Reshaping a nanobody against a rust fungus protein

The target is a DUF4219 domain-containing protein from Austropuccinia psidii MF-1, possibly just one domain of it: MPEKPLLNNTSHIPILDGHNYTLWSIMMDVELSARGLREFCHSDTPLSSDPSKLIEWNQDNIEVVQLILSRLHQEIIISIVDRLTVKSAKALWAKITIKFAFQTVTNRGRTWVHW

The starting binder is a nanobody, numbered sequentially along its chain rather than by an antibody scheme: QVQLQESGGGLVQAGGSLRLSCAASGTTSSKLLEGWYRQAPGKEREFVAAILFGRIIVYADSVKGRFTISRDNAKNTVYLQMNSLKPEDTAVYYCAVWPADSITGDLDDYWGQGTQVTVSS

The two are predicted to dock like this:
Amino acid sequence: MPEKPLLNNTSHIPILDGHNYTLWSIMMDVELSARGLREFCHSDTPLSSDPSKLIEWNQDNIEVVQLILSRLHQEIIISIVDRLTVKSAKALWAKITIKFAFQTVTNRGRTWVHW
Amino acid sequence: QVQLQESGGGLVQAGGSLRLSCAASGTTSSKLLEGWYRQAPGKEREFVAAILFGRIIVYADSVKGRFTISRDNAKNTVYLQMNSLKPEDTAVYYCAVWPADSITGDLDDYWGQGTQVTVSS
Repeated sequence: MPEKPLLNNTSHIPILDGHNYTLWSIMMDVELSARGLREFCHSDTPLSSDPSKLIEWNQDNIEVVQLILSRLHQEIIISIVDRLTVKSAKALWAKITIKFAFQTVTNRGRTWVHW
Repeated sequence: QVQLQESGGGLVQAGGSLRLSCAASGTTSSKLLEGWYRQAPGKEREFVAAILFGRIIVYADSVKGRFTISRDNAKNTVYLQMNSLKPEDTAVYYCAVWPADSITGDLDDYWGQGTQVTVSS
């Protein structure tokens, strides 16, 4: 009964537009965690001799790819999707991270304790 | 193996419309990408529009709002409706398919032979 509306129609995860990566990444990470799918962004294909386990893993991996792509602006999809990232949640997440996770880190690393 | 055949190209006046078709034969496997690219003389082939995973539709910025990609699963055919055509849309249009594979299989690109679209001013 629960369809997967969050994969196709979610409004709570903003569309990544190059200016909101921090918010996008936090909310995407929370959603994937709630679905038990977060590890597909960070883990290689598991080592297994059981073909049915590999097929199940890949179905979830592809679901994560689709969910991520559904919350990207079209211009970002065009620049990010290639033969590897279209089939690997890990590769897709890494490429997005490399491209957009720019934050200016200043020497304001001091804490309230330093004050 | 997949074979792709484009049709529907031709000569049209600026502001006119054409509908391209891409009929696929030889396979019914899932597809990661079904789409259209184009190549004008002396230029590199460029992306036009695609359907990813049968549901995520993407357009190049230069055609957004004027072109519409769609699919008829029963006919295994992808369409490109091109409206408000401009002389810069003149090119050979190719359909492309990236087939789905097992998790370890190689992906072959399949391309049609191309159909000429010429937009006169």

The site is largely helical, with a loop alongside. The nanobody's CDR2 lies against the target from Ile62 to Ile78, while CDR3 reaches Leu54, Asn58 and the loop around Arg83. Every structure and binding outcome here is computed, not measured. Each round edits the baseline, meaning the best design so far.

The binder's Asp109, in CDR3, rests against the target's Arg83 and forms a salt bridge with it. Would Asp109Glu disrupt binding? No, predicted binding looks undisturbed. The longer acid keeps the bridge, so either length seems to serve. The baseline stays as it is.

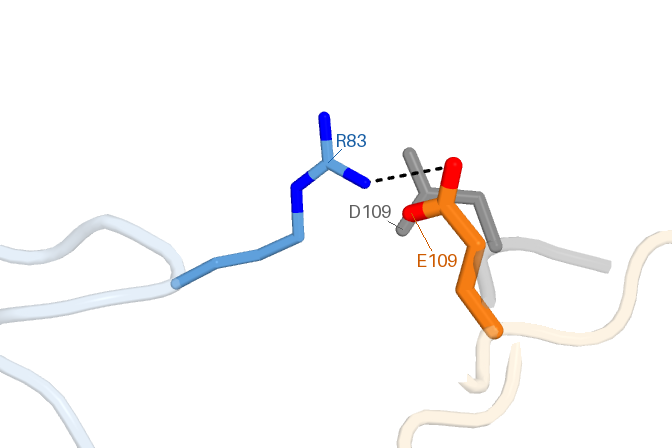
Asp109Glu beside Arg83, with the old side chain in gray, the new one in orange and target residues in blue. Only one of the repeated predictions is pictured each time, with dashes for its possible hydrogen bonds; the text counts only contacts that most of the models share.

Ser102, also in CDR3, has no steady hold on the target. Following Ser102Leu/Asp109Glu, how does the binder compare with the baseline? It is predicted to bind far better, and both edits carry forward. Leu102 packs against the target's Ile55, Asn58 and Gln59, and its backbone hydrogen bonds to Asn58. Since Asp109Glu alone changed little, the gain probably comes from leucine covering helix surface that serine left bare.

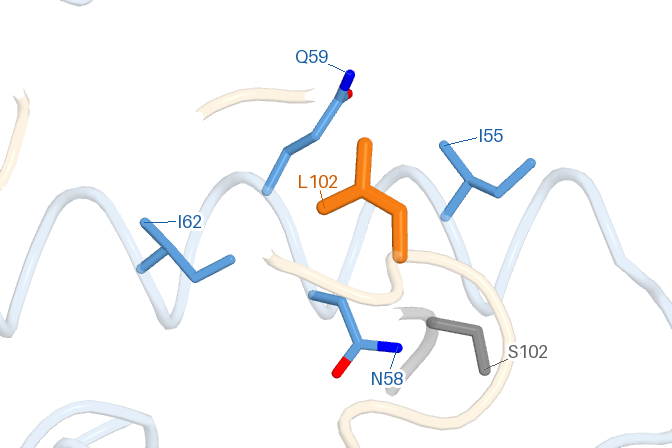
Ser102Leu with the target's Ile55, Asn58, Gln59 and Ile62.

In this baseline, CDR2's Tyr59 only grazes the target's Gln74 and Ile78. Suppose Tyr59Ile were present: would the binder be poorer? No, it is modelled as about as good, and the edit is set aside. Ile59 hydrogen bonds to Gln74 through its backbone, which needs no particular side chain.

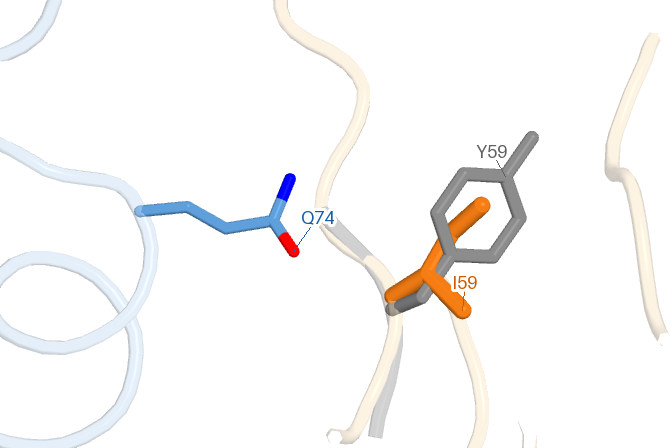
Tyr59Ile near the target's Gln74.

Phe53, in CDR2, nestles among the target's Ile62, Val65, Gln66, Leu69 and Val86. What is the expected outcome of Phe53Arg? Binding is likely much impaired, and no reliable complex emerges. This patch is mostly hydrophobic, so trading a ring for a charge probably costs both packing and the price of shedding water.

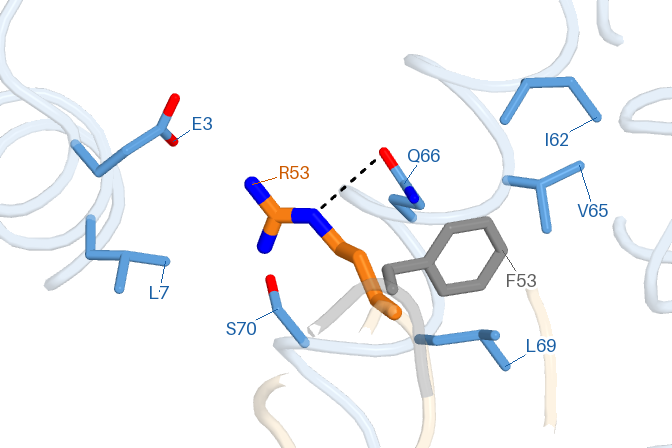
Phe53Arg with target residues including Ile62, Val65, Gln66 and Leu69.

The binder's Glu109 lies against the target's Arg83 and pairs with its charge. Is Glu109Trp affinity-enhancing, affinity-reducing or neutral? Strongly affinity-reducing, in the prediction, with the binder's placement left uncertain. Tryptophan can stack on arginine, but it cannot make the salt bridge that both acids offered, and its bulk may not fit.

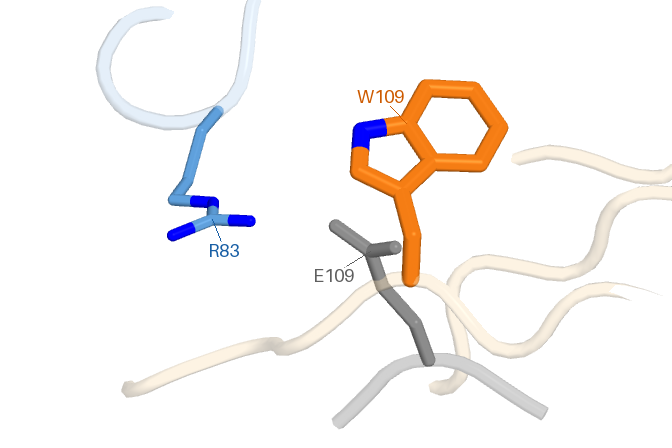
Glu109Trp beside the target's Arg83.

CDR2's Arg55 just brushes the target's Leu7 and Gln66. In what direction, if any, would Arg55Gly move binding? Sharply downward, by the prediction, with no dependable pose. Such light contacts do not explain the loss. Glycine may loosen the loop that presents Phe53.

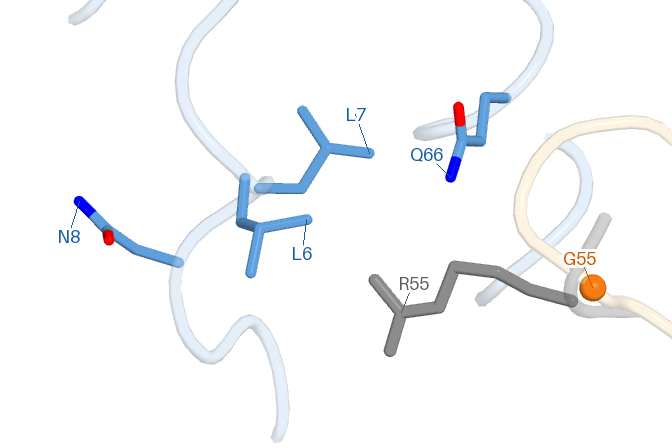
Arg55Gly near the target's Leu6, Leu7, Asn8 and Gln66.

Asp106, in CDR3, makes glancing contact with the target's Lys87. Would Asp106Asn disrupt binding? No, computed binding is about the same, and the baseline stands. Asparagine touches Lys87 just as lightly, suggesting that the negative charge contributes little.

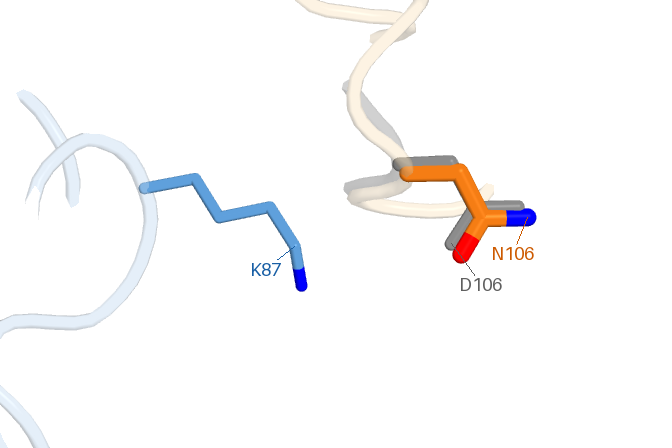
Asp106Asn near the target's Lys87.

The binder's Val58 sits on the target's Gln74 and Ile77, while its Gly105 skims Asn58 and Lys87. Following Val58Met/Gly105Tyr, how does binding compare? It is predicted to be far worse, and the complex is no longer well defined. Both edits add bulk and could crowd the interface, but neither can be singled out.

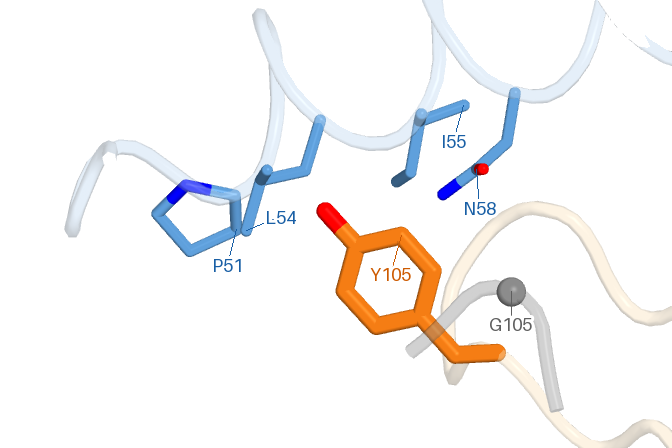
Gly105Tyr laid onto the earlier design's pose, with the target's Pro51, Leu54, Ile55 and Asn58.

CDR3's Ala100 scarcely reaches the target's Ile62. Suppose Ala100Tyr were present: would the binder be poorer? No, it is predicted to be better, and this becomes the baseline. Tyr100 packs against Asn58, Ile62 and Lys87 and hydrogen bonds to Asn58, plausibly filling space that alanine left open. Contacts shift elsewhere too, with the binder's Leu52 meeting the target's Val81 and its Leu107 gaining a backbone hydrogen bond to Arg83.

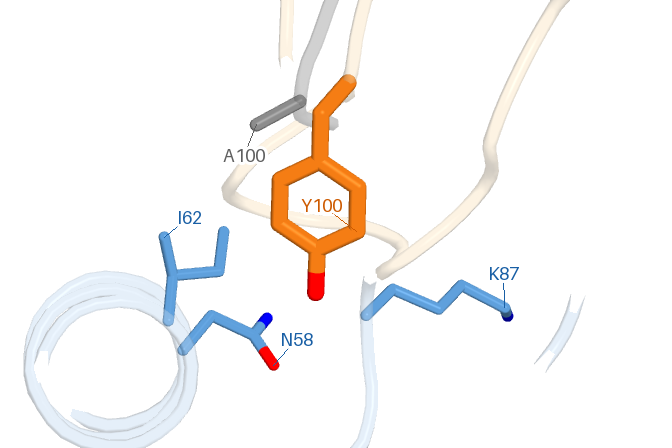
Ala100Tyr with the target's Asn58, Ile62 and Lys87.

Tyr59 now has a backbone hydrogen bond to the target's Gln74, and Tyr100 has the contacts just described. What should we expect from Tyr59His/Tyr100Phe? Binding is likely comparable, and neither edit is kept. His59 preserves the backbone bond. Phe100 retains the packing but loses the hydrogen bond to Asn58, so the hydroxyl appears dispensable.

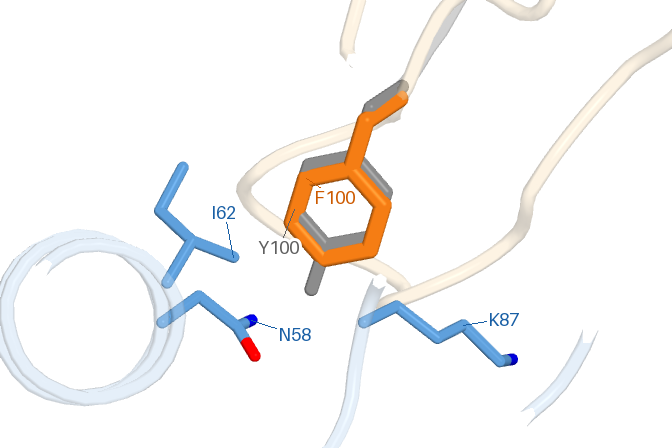
Tyr100Phe with the target's Asn58, Ile62 and Lys87.

CDR2's Leu52 leans on the target's Val81, and Tyr100 spans Asn58, Ile62 and Lys87. How would Leu52Ala/Tyr100Arg be classified? As strongly affinity-reducing in the model, which finds no convincing pose. One edit trims a hydrophobic contact and the other puts positive charge near Lys87. Either or both could be responsible.

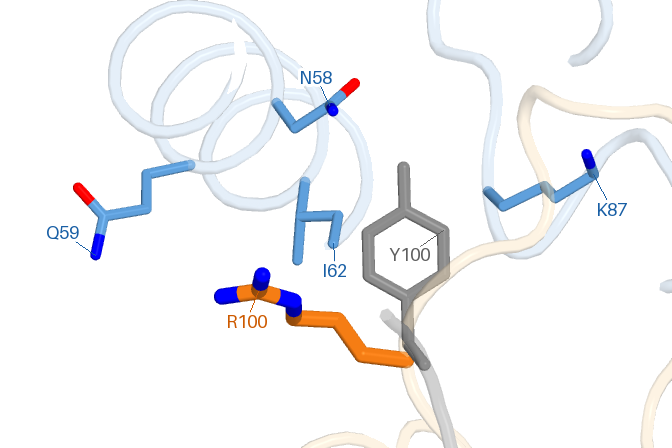
Tyr100Arg laid onto the earlier design's pose, with the target's Asn58, Gln59, Ile62 and Lys87.

Ile103, in CDR3, touches the target's Ile55. Which way, if any, would Ile103Val move binding? Predicted binding stays put, as does the baseline. Valine still reaches Ile55, so the extra carbon seems unnecessary, although Leu107's backbone bond to the target's Arg83 disappears.

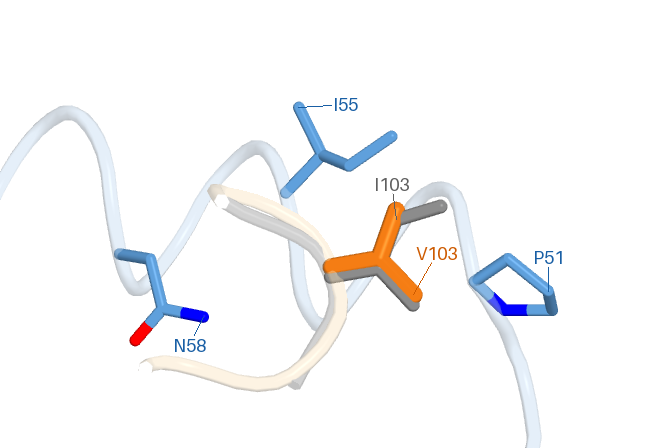
Ile103Val with the target's Pro51, Ile55 and Asn58.

Back at Tyr100, whose ring lies against the target's Asn58, Ile62 and Lys87, would Tyr100Lys disrupt binding? Yes, binding is predicted to weaken. Of those partners, lysine keeps only Ile62, and the binder's Leu102 also loses the target's Ile55. A positive charge probably sits poorly beside Lys87, which fits the earlier arginine variant too.

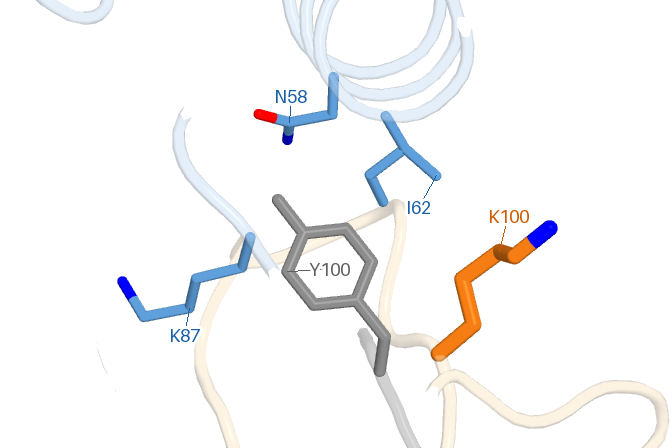
Tyr100Lys with the target's Asn58, Ile62 and Lys87.

CDR3's Leu107 contacts the target's Arg83 and Lys87, with a backbone hydrogen bond to the former. Following Leu107Ala, how does the binder compare? It binds comparably in the model, and leucine stays. Alanine holds on to Lys87 alone, but the binder's Trp98 picks up the target's Asp82 and Arg83, which may compensate.

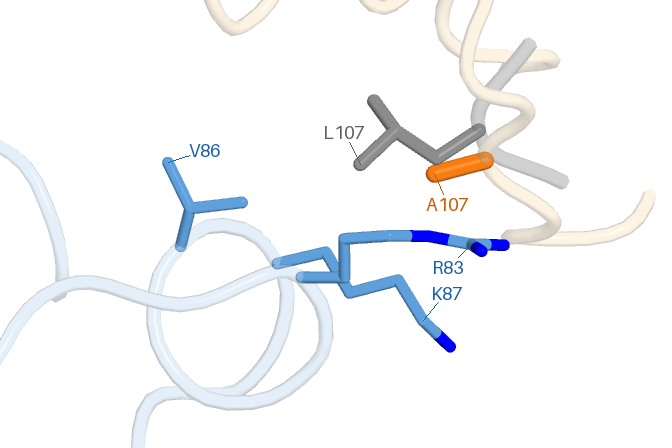
Leu107Ala with the target's Arg83, Val86 and Lys87.

Suppose Tyr100Ile replaced the ring that meets the target's Asn58, Ile62 and Lys87. Would the binder be poorer? No, it is predicted to be about as good, and the baseline holds. Isoleucine only grazes Ile62 and Lys87, so local packing does not explain the result. New contacts from the binder's Leu33 and Tyr37 to the target's tail, around Trp112, may offset the loss.

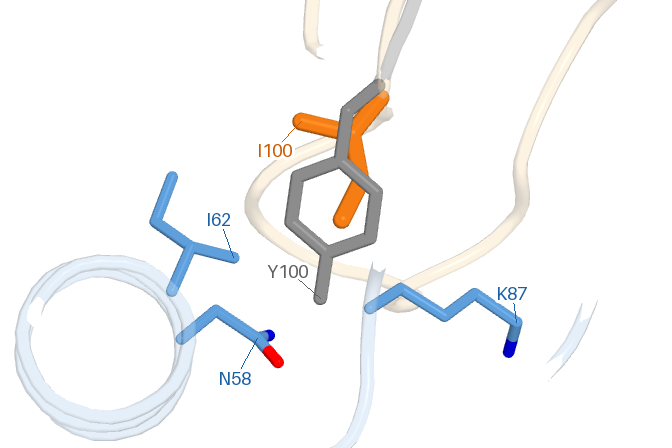
Tyr100Ile with the target's Asn58, Ile62 and Lys87.

Over in CDR1, Ser30 makes no lasting contact with the target. What is the expected outcome of Ser30Arg? Binding is likely improved, and the edit joins the baseline. Arg30 hydrogen bonds to the target's Gln66, presumably because it spans a gap that serine cannot. The gain comes despite lost contacts between the binder's Phe47 and Leu107 and the target's Ile78 and Arg83, respectively.

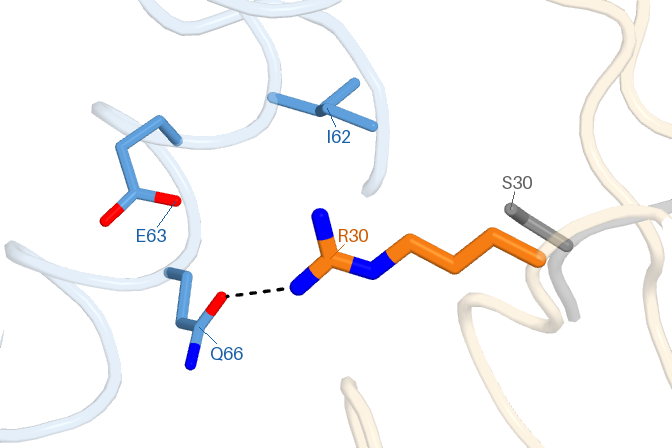
Ser30Arg with the target's Ile62, Glu63 and Gln66.

Leu52 now touches the target's Val81 and Trp112, and Tyr59 retains its backbone bond to Gln74. Is Leu52Phe/Tyr59Phe affinity-enhancing, affinity-reducing or neutral? Neutral, by the prediction, so it is not adopted. Phe59 keeps the bond, and Phe52 adds the target's Leu69, Ile77 and Val86 to leucine's partners. However, the binder's Phe53 loses Val86 and its Lys64 loses a salt bridge to the target's Glu75, so the changes may cancel.

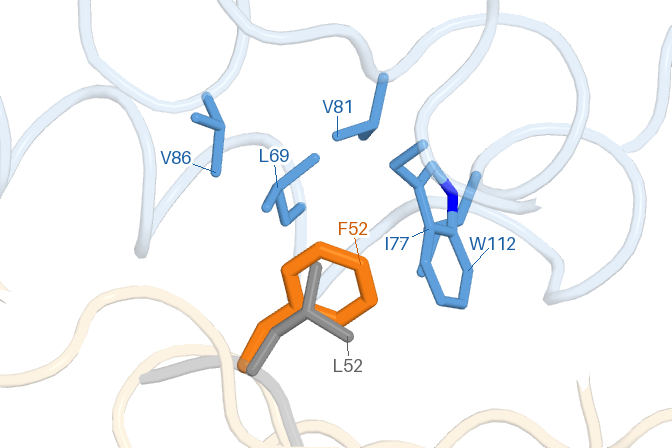
Leu52Phe with the target's Leu69, Ile77, Val81, Val86 and Trp112.

The best design overall carries Ser30Arg/Ala100Tyr/Ser102Leu/Asp109Glu. It has a confidently modelled interface and is predicted to bind far better than the start: QVQLQESGGGLVQAGGSLRLSCAASGTTSRKLLEGWYRQAPGKEREFVAAILFGRIIVYADSVKGRFTISRDNAKNTVYLQMNSLKPEDTAVYYCAVWPYDLITGDLDEYWGQGTQVTVSS

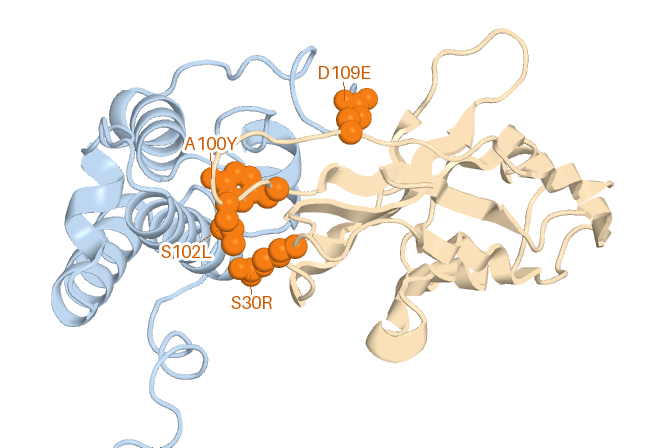
The final complex, with the target in pale blue, the binder in pale orange and side chains that differ from the start as orange spheres.

So what does this target want? The predictions favor a hydrophobic ring at binder position 53 for the patch around the target's Ile62, Val65 and Leu69, and leucine at 102 against its Ile55, Asn58 and Gln59. Position 100 does well with an uncharged side chain larger than alanine, whether tyrosine, phenylalanine or isoleucine. On the polar side, they favor an acid at 109 facing the target's Arg83 and arginine at 30 reaching its Gln66. The final model also sets the binder's framework and neighboring loop residues against the target's Trp112, Val113 and Trp115, though no edit isolates their value.

Binder positions 59, 103, 106 and 107 tolerate the substitutions tried. The predictions argue against positive charge at 53 or 100, tryptophan at 109 and glycine in place of Arg55. They also warn against enlarging 58 and 105 together, and against pairing alanine at 52 with arginine at 100.